# Nanobody designs against a DUF559 domain-containing protein

The target was a DUF559 domain-containing protein from Candidatus Lokiarchaeota archaeon.

Target sequence: MKVKDLYGNTSSWKLKGEIVSASDSRRRSNLHVSARKILYDLFPTIQILEEVPINPRLGKTQYLDFYINKIKLAIEVHGQQHYKFNTMFHASAQDFLNQKKLDADKKEWCLLNNITYIELPYNEKEEEWLNRIKHR

Starting nanobody, numbered sequentially along the chain: QVQLQESGGGLVQPGGSLRLSCAASGDTNSIASVGWYRQSPGKQRELVATIYVFGFTYHVYSVKGRFTISRENAKNAWYLQMNSLKPEDTGVYYCHARLLRGRESWGQGTQVTVSS

Computed backbone of the complex, before any changes:
Amino acid sequence: MKVKDLYGNTSSWKLKGEIVSASDSRRRSNLHVSARKILYDLFPTIQILEEVPINPRLGKTQYLDFYINKIKLAIEVHGQQHYKFNTMFHASAQDFLNQKKLDADKKEWCLLNNITYIELPYNEKEEEWLNRIKHR
Amino acid sequence: QVQLQESGGGLVQPGGSLRLSCAASGDTNSIASVGWYRQSPGKQRELVATIYVFGFTYHVYSVKGRFTISRENAKNAWYLQMNSLKPEDTGVYYCHARLLRGRESWGQGTQVTVSS
Repeated sequence: MKVKDLYGNTSSWKLKGEIVSASDSRRRSNLHVSARKILYDLFPTIQILEEVPINPRLGKTQYLDFYINKIKLAIEVHGQQHYKFNTMFHASAQDFLNQKKLDADKKEWCLLNNITYIELPYNEKEEEWLNRIKHR
Repeated sequence: QVQLQESGGGLVQPGGSLRLSCAASGDTNSIASVGWYRQSPGKQRELVATIYVFGFTYHVYSVKGRFTISRENAKNAWYLQMNSLKPEDTGVYYCHARLLRGRESWGQGTQVTVSS
């Protein structure tokens, strides 16, 4: 599958990612696990990939939380650290600004490549997440 | 907690068409997919077609190309357009909603009869 990076260069995207079983994962947040359960209920017959590598900029790999290639849909679960500077999550204000830039690059890369990008914010309930996913 | 109401069944000649409707009420945001099932006399209920979130569909082989499942987002309504009807399509057609966390709901059924 061919994709463009944020500089407009075309490359071949090897679609990779994890296919996660129903068993619990000790390397995932509670928010991520909650999103997984919703997505598996909504799309029981379509492959859902997790931790999908992308390269919005050359030599800089980022990861999509969830990607469904059949419908070109990316889902990102955003904890508090994506919205507010917090010394529990960030070593400095510059680290927070760098994270916001990485978030923006990921979103822009999806848009450039005709991939629907949906954020699931930490401060919303299941009903609000369902509305975001189902009404796109 | 989801209620389903079917309509649109009836008597039709072979080669004719019918459009079945399914309207949902209640906790419709919990619906993950909607399907149509049918039960012919003396047989078990069988899947006909399913539509998932974002409109992805599946049709069983015996109806593929003749029946089309669809959804109208603004009204929480689903349809089964049935074309080129055959006598073997005769039966009671049920709307089925698959909900989150393994729950489900069934409509009461609507009779479709294909006969001369």

All structures and binding outcomes here were computed, and no affinity measurement backs them.

## Design 1

With the starting nanobody as the baseline, Val53 to Trp raised predicted affinity. In CDR2, valine had packed against target Leu42, Phe43 and Lys134. The larger indole also reached target Ile133 and hydrogen-bonded to the Lys134 backbone, plausibly suiting a nonpolar patch with a polar edge. Binder Tyr52 gained hydrogen bonds to target Thr45, although binder Asn29 lost its bond to target Asn131. This design became the incumbent.

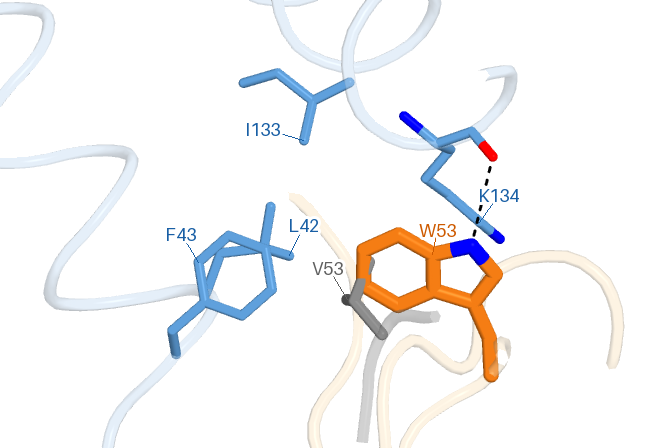
Val53 to Trp beside target Leu42, Phe43, Ile133 and Lys134, with the old side chain gray, the new one orange and target residues blue. Dashes in these pictures mark polar contacts in a single prediction; some don't hold up in repeat predictions, and the text doesn't count them.

## Design 2

With Tyr52 to Met, Phe54 to Tyr and Arg101 to Asn, predicted association was strongly disfavored relative to the incumbent. Tyr52 had lain against the target's Phe43–Ile46 loop, Phe54 against target Phe43 and Ile71, and Arg101 in CDR3 had formed a salt bridge with target Glu126. No reliable pose emerged, and the loss could not be assigned to any one substitution. The incumbent stayed.

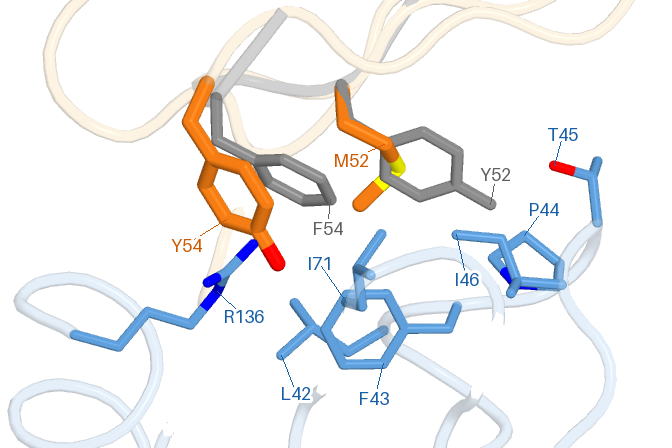
Tyr52 to Met and Phe54 to Tyr, laid onto the earlier pose near target Phe43, Pro44, Thr45, Ile46 and Ile71.

## Design 3

Tyr52 to Arg was, in a phrase, far worse for predicted binding. Tyrosine had packed against target Phe43, Pro44 and Ile46 while hydrogen-bonding to the side chain and backbone of Thr45. The arginine variant could not be placed with confidence. A flexible, charged side chain was probably a poor replacement for a ring on this largely nonpolar loop, and it was dropped.

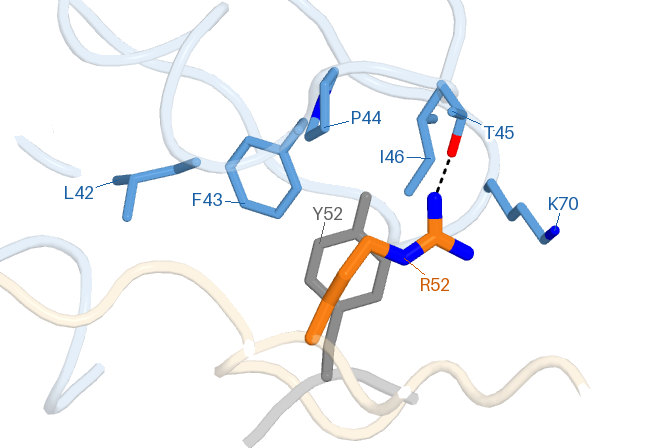
Tyr52 to Arg near target Phe43, Pro44, Thr45 and Ile46.

## Design 4

Against the incumbent, Tyr58 to Trp likely tied on predicted binding. Either ring, in this part of CDR2, rested on target Thr45, so the extra bulk found no new partner. Binder Arg98 gained a hydrogen bond to the target Asp41 backbone without evident benefit. Tyr58 was kept.

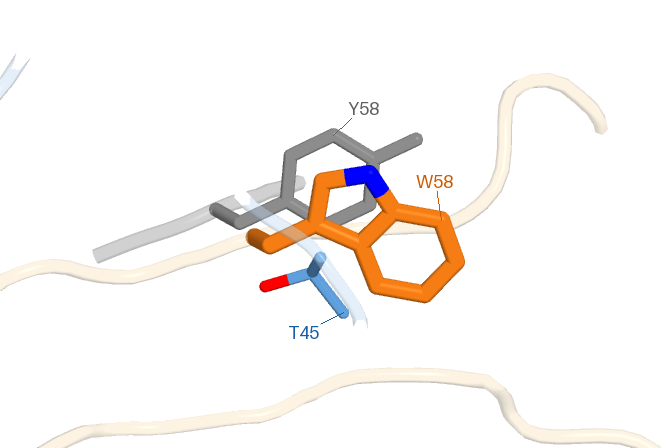
Tyr58 to Trp beside target Thr45.

## Design 5

Measured against the incumbent's prediction, Tyr52 to Trp lowered expected affinity. The indole still packed against target Phe43 and Ile46 and found a hydrogen bond to the Leu42 backbone, but it gave up the Pro44 contact and the bonds to Thr45. Aromatic character alone was apparently insufficient, and tyrosine's shape seemed to fit the loop better. Tyr52 remained.

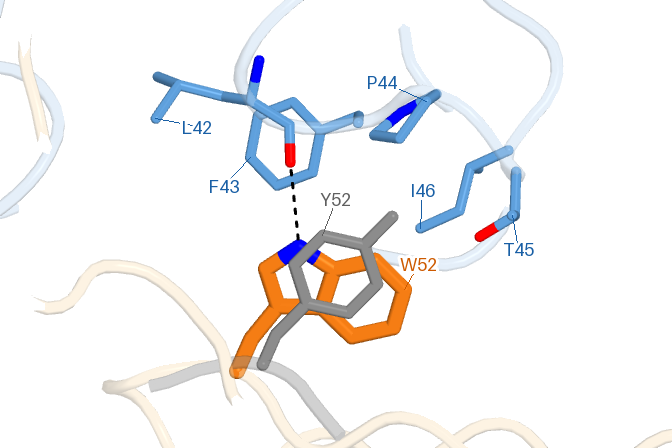
Tyr52 to Trp beside target Leu42, Phe43, Pro44, Thr45 and Ile46.

## Design 6

For the binder carrying Trp53 to Phe, modelled association was favored over the incumbent. Phenylalanine kept the packing against target Leu42, Phe43 and Lys134, but lost Ile133 and the backbone hydrogen bond. Binder Ala32 regained contact with target Leu42 and binder Phe54 reached target Ile46, while binder Tyr52 traded its Thr45 hydrogen bonds for packing.

These mixed changes did not clearly explain the gain, but suggested that a ring at position 53 mattered more than its hydrogen bond. This design became the incumbent.

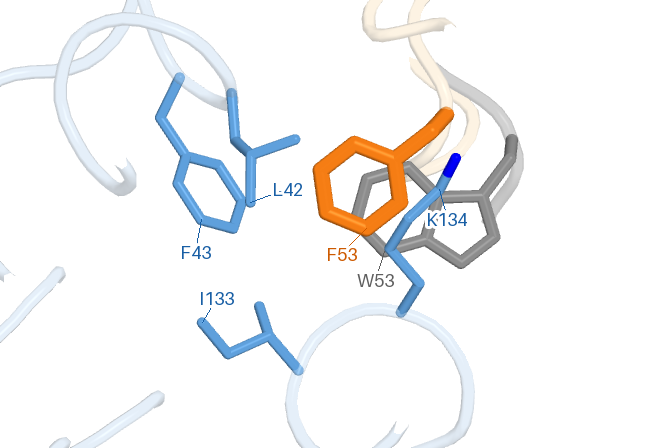
Trp53 to Phe beside target Leu42, Phe43, Ile133 and Lys134.

## Design 7

Summed up in a word, the prediction for Phe53 to Trp, Phe56 to Leu and Tyr58 to His was worse. The pose shifted. Trp53 recovered the bond to the target Lys134 backbone but missed Leu42. At CDR2 position 56, leucine kept phenylalanine's contacts with target Ile46 and Lys70 but fell short of Ile71. His58 touched target Thr45, where Tyr58 had lacked a steady partner in this incumbent.

Reduced nonpolar packing may have contributed, although the substitutions were not separated. None was carried forward.

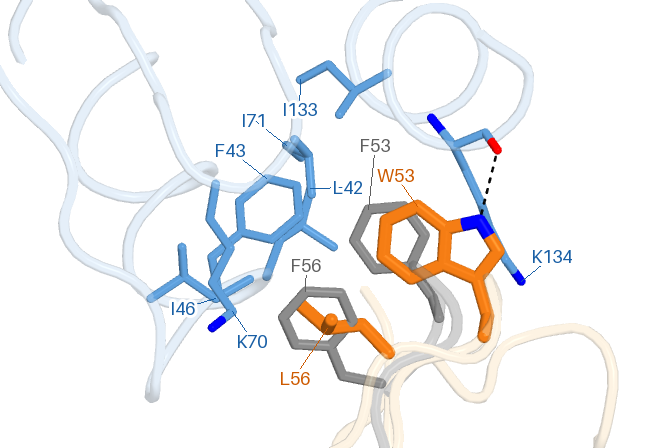
Phe53 to Trp and Phe56 to Leu near target Leu42, Phe43, Ile46, Lys70, Ile71 and Lys134.

## Design 8

Against the incumbent, the combination of Phe53 to Trp, Leu100 to Gly and Arg101 to Leu likely won on computed binding. The pose shifted, and Trp53 bonded to the target Lys134 backbone while retaining Leu42 and Phe43. In CDR3, Leu100 had packed against target Asp41, Leu42 and Leu130, which glycine only grazed. Leu101 gave up arginine's salt bridge to target Glu126, kept the backbone bond to Asp41, and packed against Ile38, Glu126, Glu127 and Leu130.

Removing bulk at position 100 may have let its neighbor settle against the target helices, but credit belonged to the set. All three substitutions entered the new incumbent.

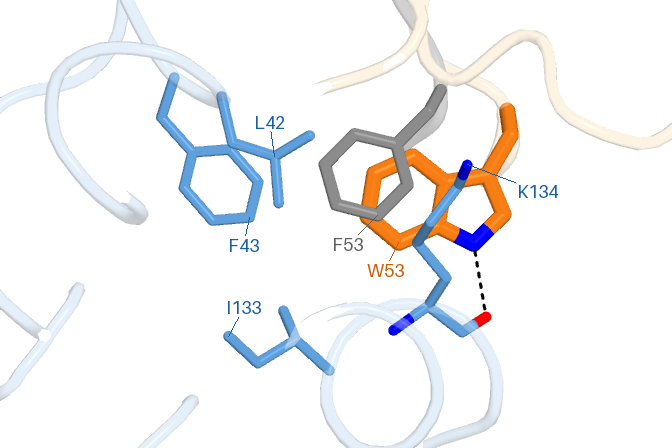
Phe53 to Trp beside target Leu42, Phe43, Ile133 and Lys134.

## Design 9

With the incumbent as the baseline, Leu101 to Glu sharply lowered predicted affinity. Glutamate kept the backbone bond to target Asp41 and added a hydrogen bond to the Glu127 backbone. However, it lost Ile38 and brought a negative charge close to target Glu126. Repulsion on this acidic surface was the probable cause, and Leu101 stayed.

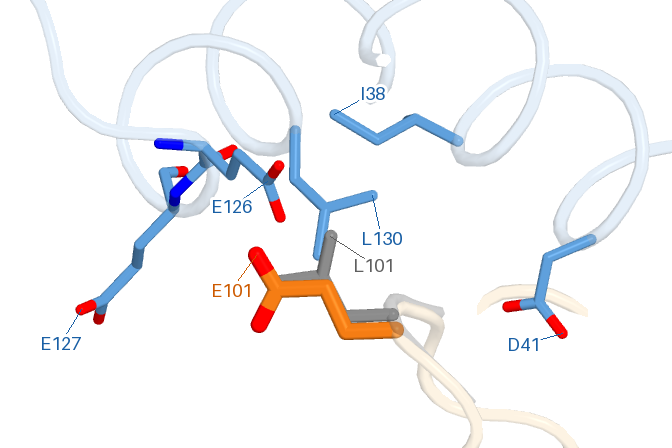
Leu101 to Glu among target Ile38, Asp41, Glu126, Glu127 and Leu130.

## Design 10

For the binder carrying Gly100 to Met, computed association was disfavored relative to the incumbent. Methionine packed against target Lys134 instead of occupying glycine's place near Asp41, Leu42 and Leu130. Binder Arg98 lost contact with target Leu42, and binder Leu99 lost its backbone bond to Lys134. The added side chain appeared to unsettle the surrounding loop, so it was not retained.

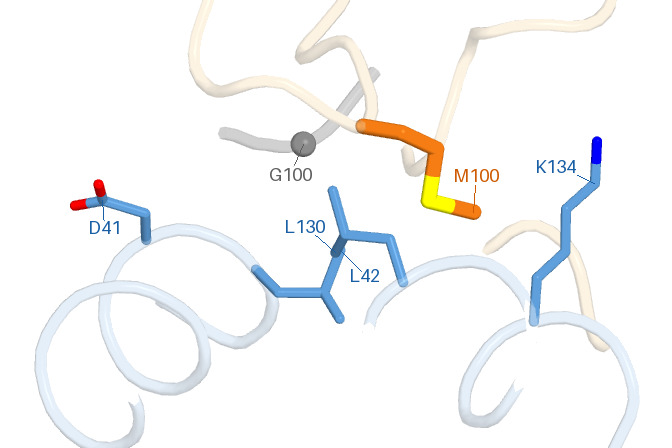
Gly100 to Met near target Asp41, Leu42, Leu130 and Lys134.

## Design 11

Put briefly, Gly100 to Tyr was predicted to be much worse. The ring packed against target Leu130, but binder Arg98 and Leu99 lost the same contacts as with methionine. The contacts did not explain why this loss was larger. Both results suggested that this CDR3 arrangement depended on glycine's small size or backbone flexibility, and Gly100 was kept.

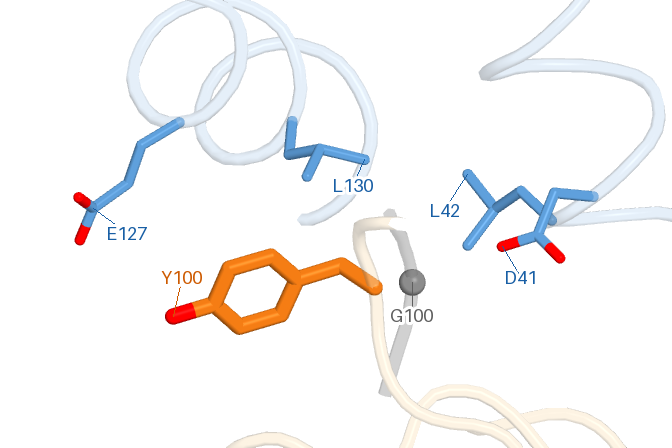
Gly100 to Tyr near target Asp41, Leu42, Glu127 and Leu130.

## Design 12

Against the incumbent, the set of Tyr58 to Asn, Leu99 to Ile and Leu101 to Tyr likely lost on modelled binding. Asn58 added a hydrogen bond to target Thr45, and Ile99 preserved the backbone bond to Lys134. Tyr101 hydrogen-bonded to target Glu126 and still touched Ile38, but no longer packed against Glu127 or Leu130. The new polar contacts did not yield a net gain, and no single substitution could be blamed. The incumbent stood.

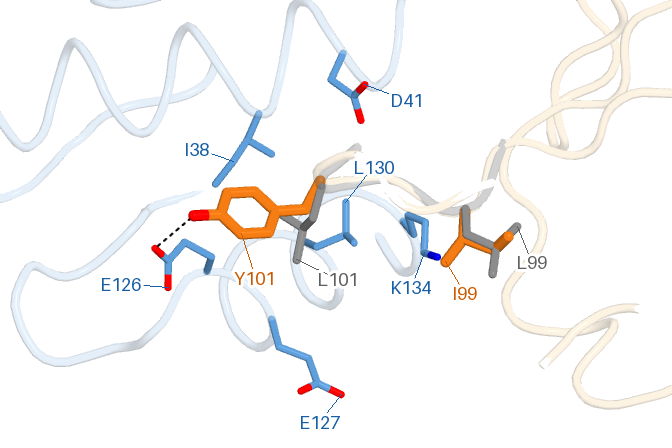
Leu101 to Tyr and Leu99 to Ile near target Ile38, Asp41, Glu126, Glu127, Leu130 and Lys134.

## Design 13

Taking the incumbent as the baseline, Leu101 to Ile left predicted affinity about level. Isoleucine retained the backbone bond to target Asp41 and the packing against Glu126 and Leu130, while losing Ile38 and Glu127. An uncharged aliphatic side chain against Leu130 thus seemed more important than its exact branching. Leu101 remained.

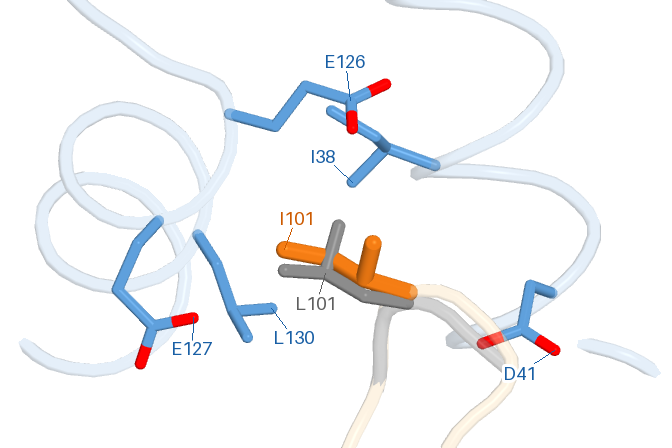
Leu101 to Ile among target Ile38, Asp41, Glu126, Glu127 and Leu130.

## Design 14

For the binder carrying Phe54 to Trp, expected association was on par with the incumbent. Tryptophan kept phenylalanine's contacts with target Phe43 and Ile71 and extended to Ile46, while binder Leu99 lost its backbone bond to target Lys134. This nonpolar patch seemed to accept a larger ring without rewarding it. Phe54 was kept.

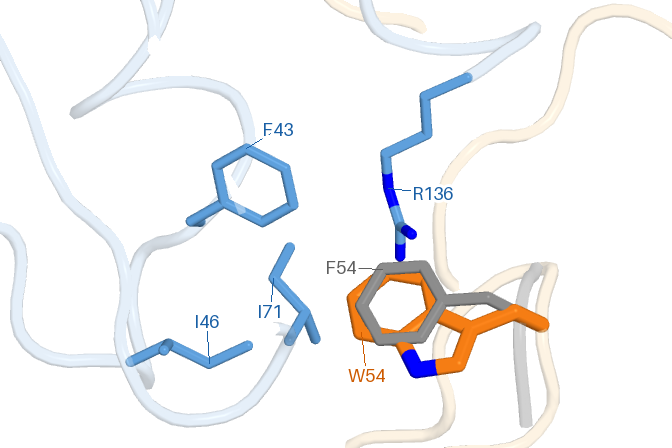
Phe54 to Trp near target Phe43, Ile46, Ile71 and Arg136.

## Design 15

In short, the prediction for Tyr52 to Lys, Phe54 to Val and Leu101 to Glu was far worse. No dependable pose was found. The substitutions removed the rings that had covered target Phe43, Pro44, Ile46 and Ile71, and reintroduced an acid at the position that had faced Glu126. Glu101 had already been very costly alone, but the share of the other substitutions was unresolved. The incumbent was unchanged.

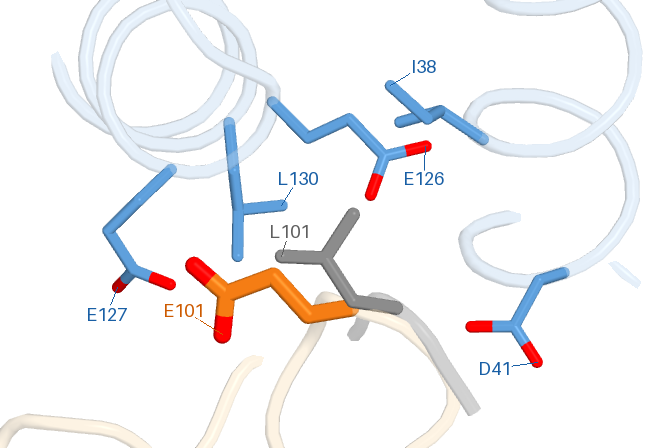
Leu101 to Glu, laid onto the earlier pose among target Ile38, Asp41, Glu126, Glu127 and Leu130.

## The best design

Design 8 was the best overall, with a confidently modelled interface and far better predicted binding than the start. It carried Val53 to Trp, Leu100 to Gly and Arg101 to Leu.

Final sequence: QVQLQESGGGLVQPGGSLRLSCAASGDTNSIASVGWYRQSPGKQRELVATIYWFGFTYHVYSVKGRFTISRENAKNAWYLQMNSLKPEDTGVYYCHARLGLGRESWGQGTQVTVSS

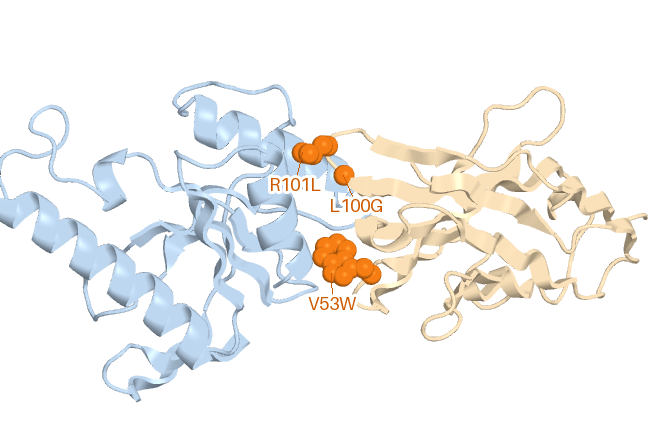
The final complex, with the target pale blue, the binder pale orange and side chains that differ from the start as orange spheres.

## What the predictions favored

The predictions favored aromatic CDR2 side chains over the target's nonpolar surface: Tyr52 on the Phe43–Ile46 loop, Trp or Phe at 53 against Leu42, Phe43 and Lys134, and Phe or Trp at 54 against Phe43 and Ile71. Binder Phe56 covered target Ile46 and Lys70, while position 58 accepted either Tyr or Trp.

In CDR3, they favored Gly100 next to Leu or Ile at 101, packed against target Glu126 and Leu130. In the final model, binder Arg98 and Arg103 formed salt bridges with target Asp41 and Glu127, respectively, though neither arginine was varied. Backbone hydrogen bonds tied binder Ser30 and Leu99 to target Lys134, and binder Leu101 and Gly102 to target Asp41.

The predictions argued against replacing Tyr52 with Arg or Trp, adding bulk at position 100 once Leu101 was present, and placing a negative charge at 101 beside target Glu126.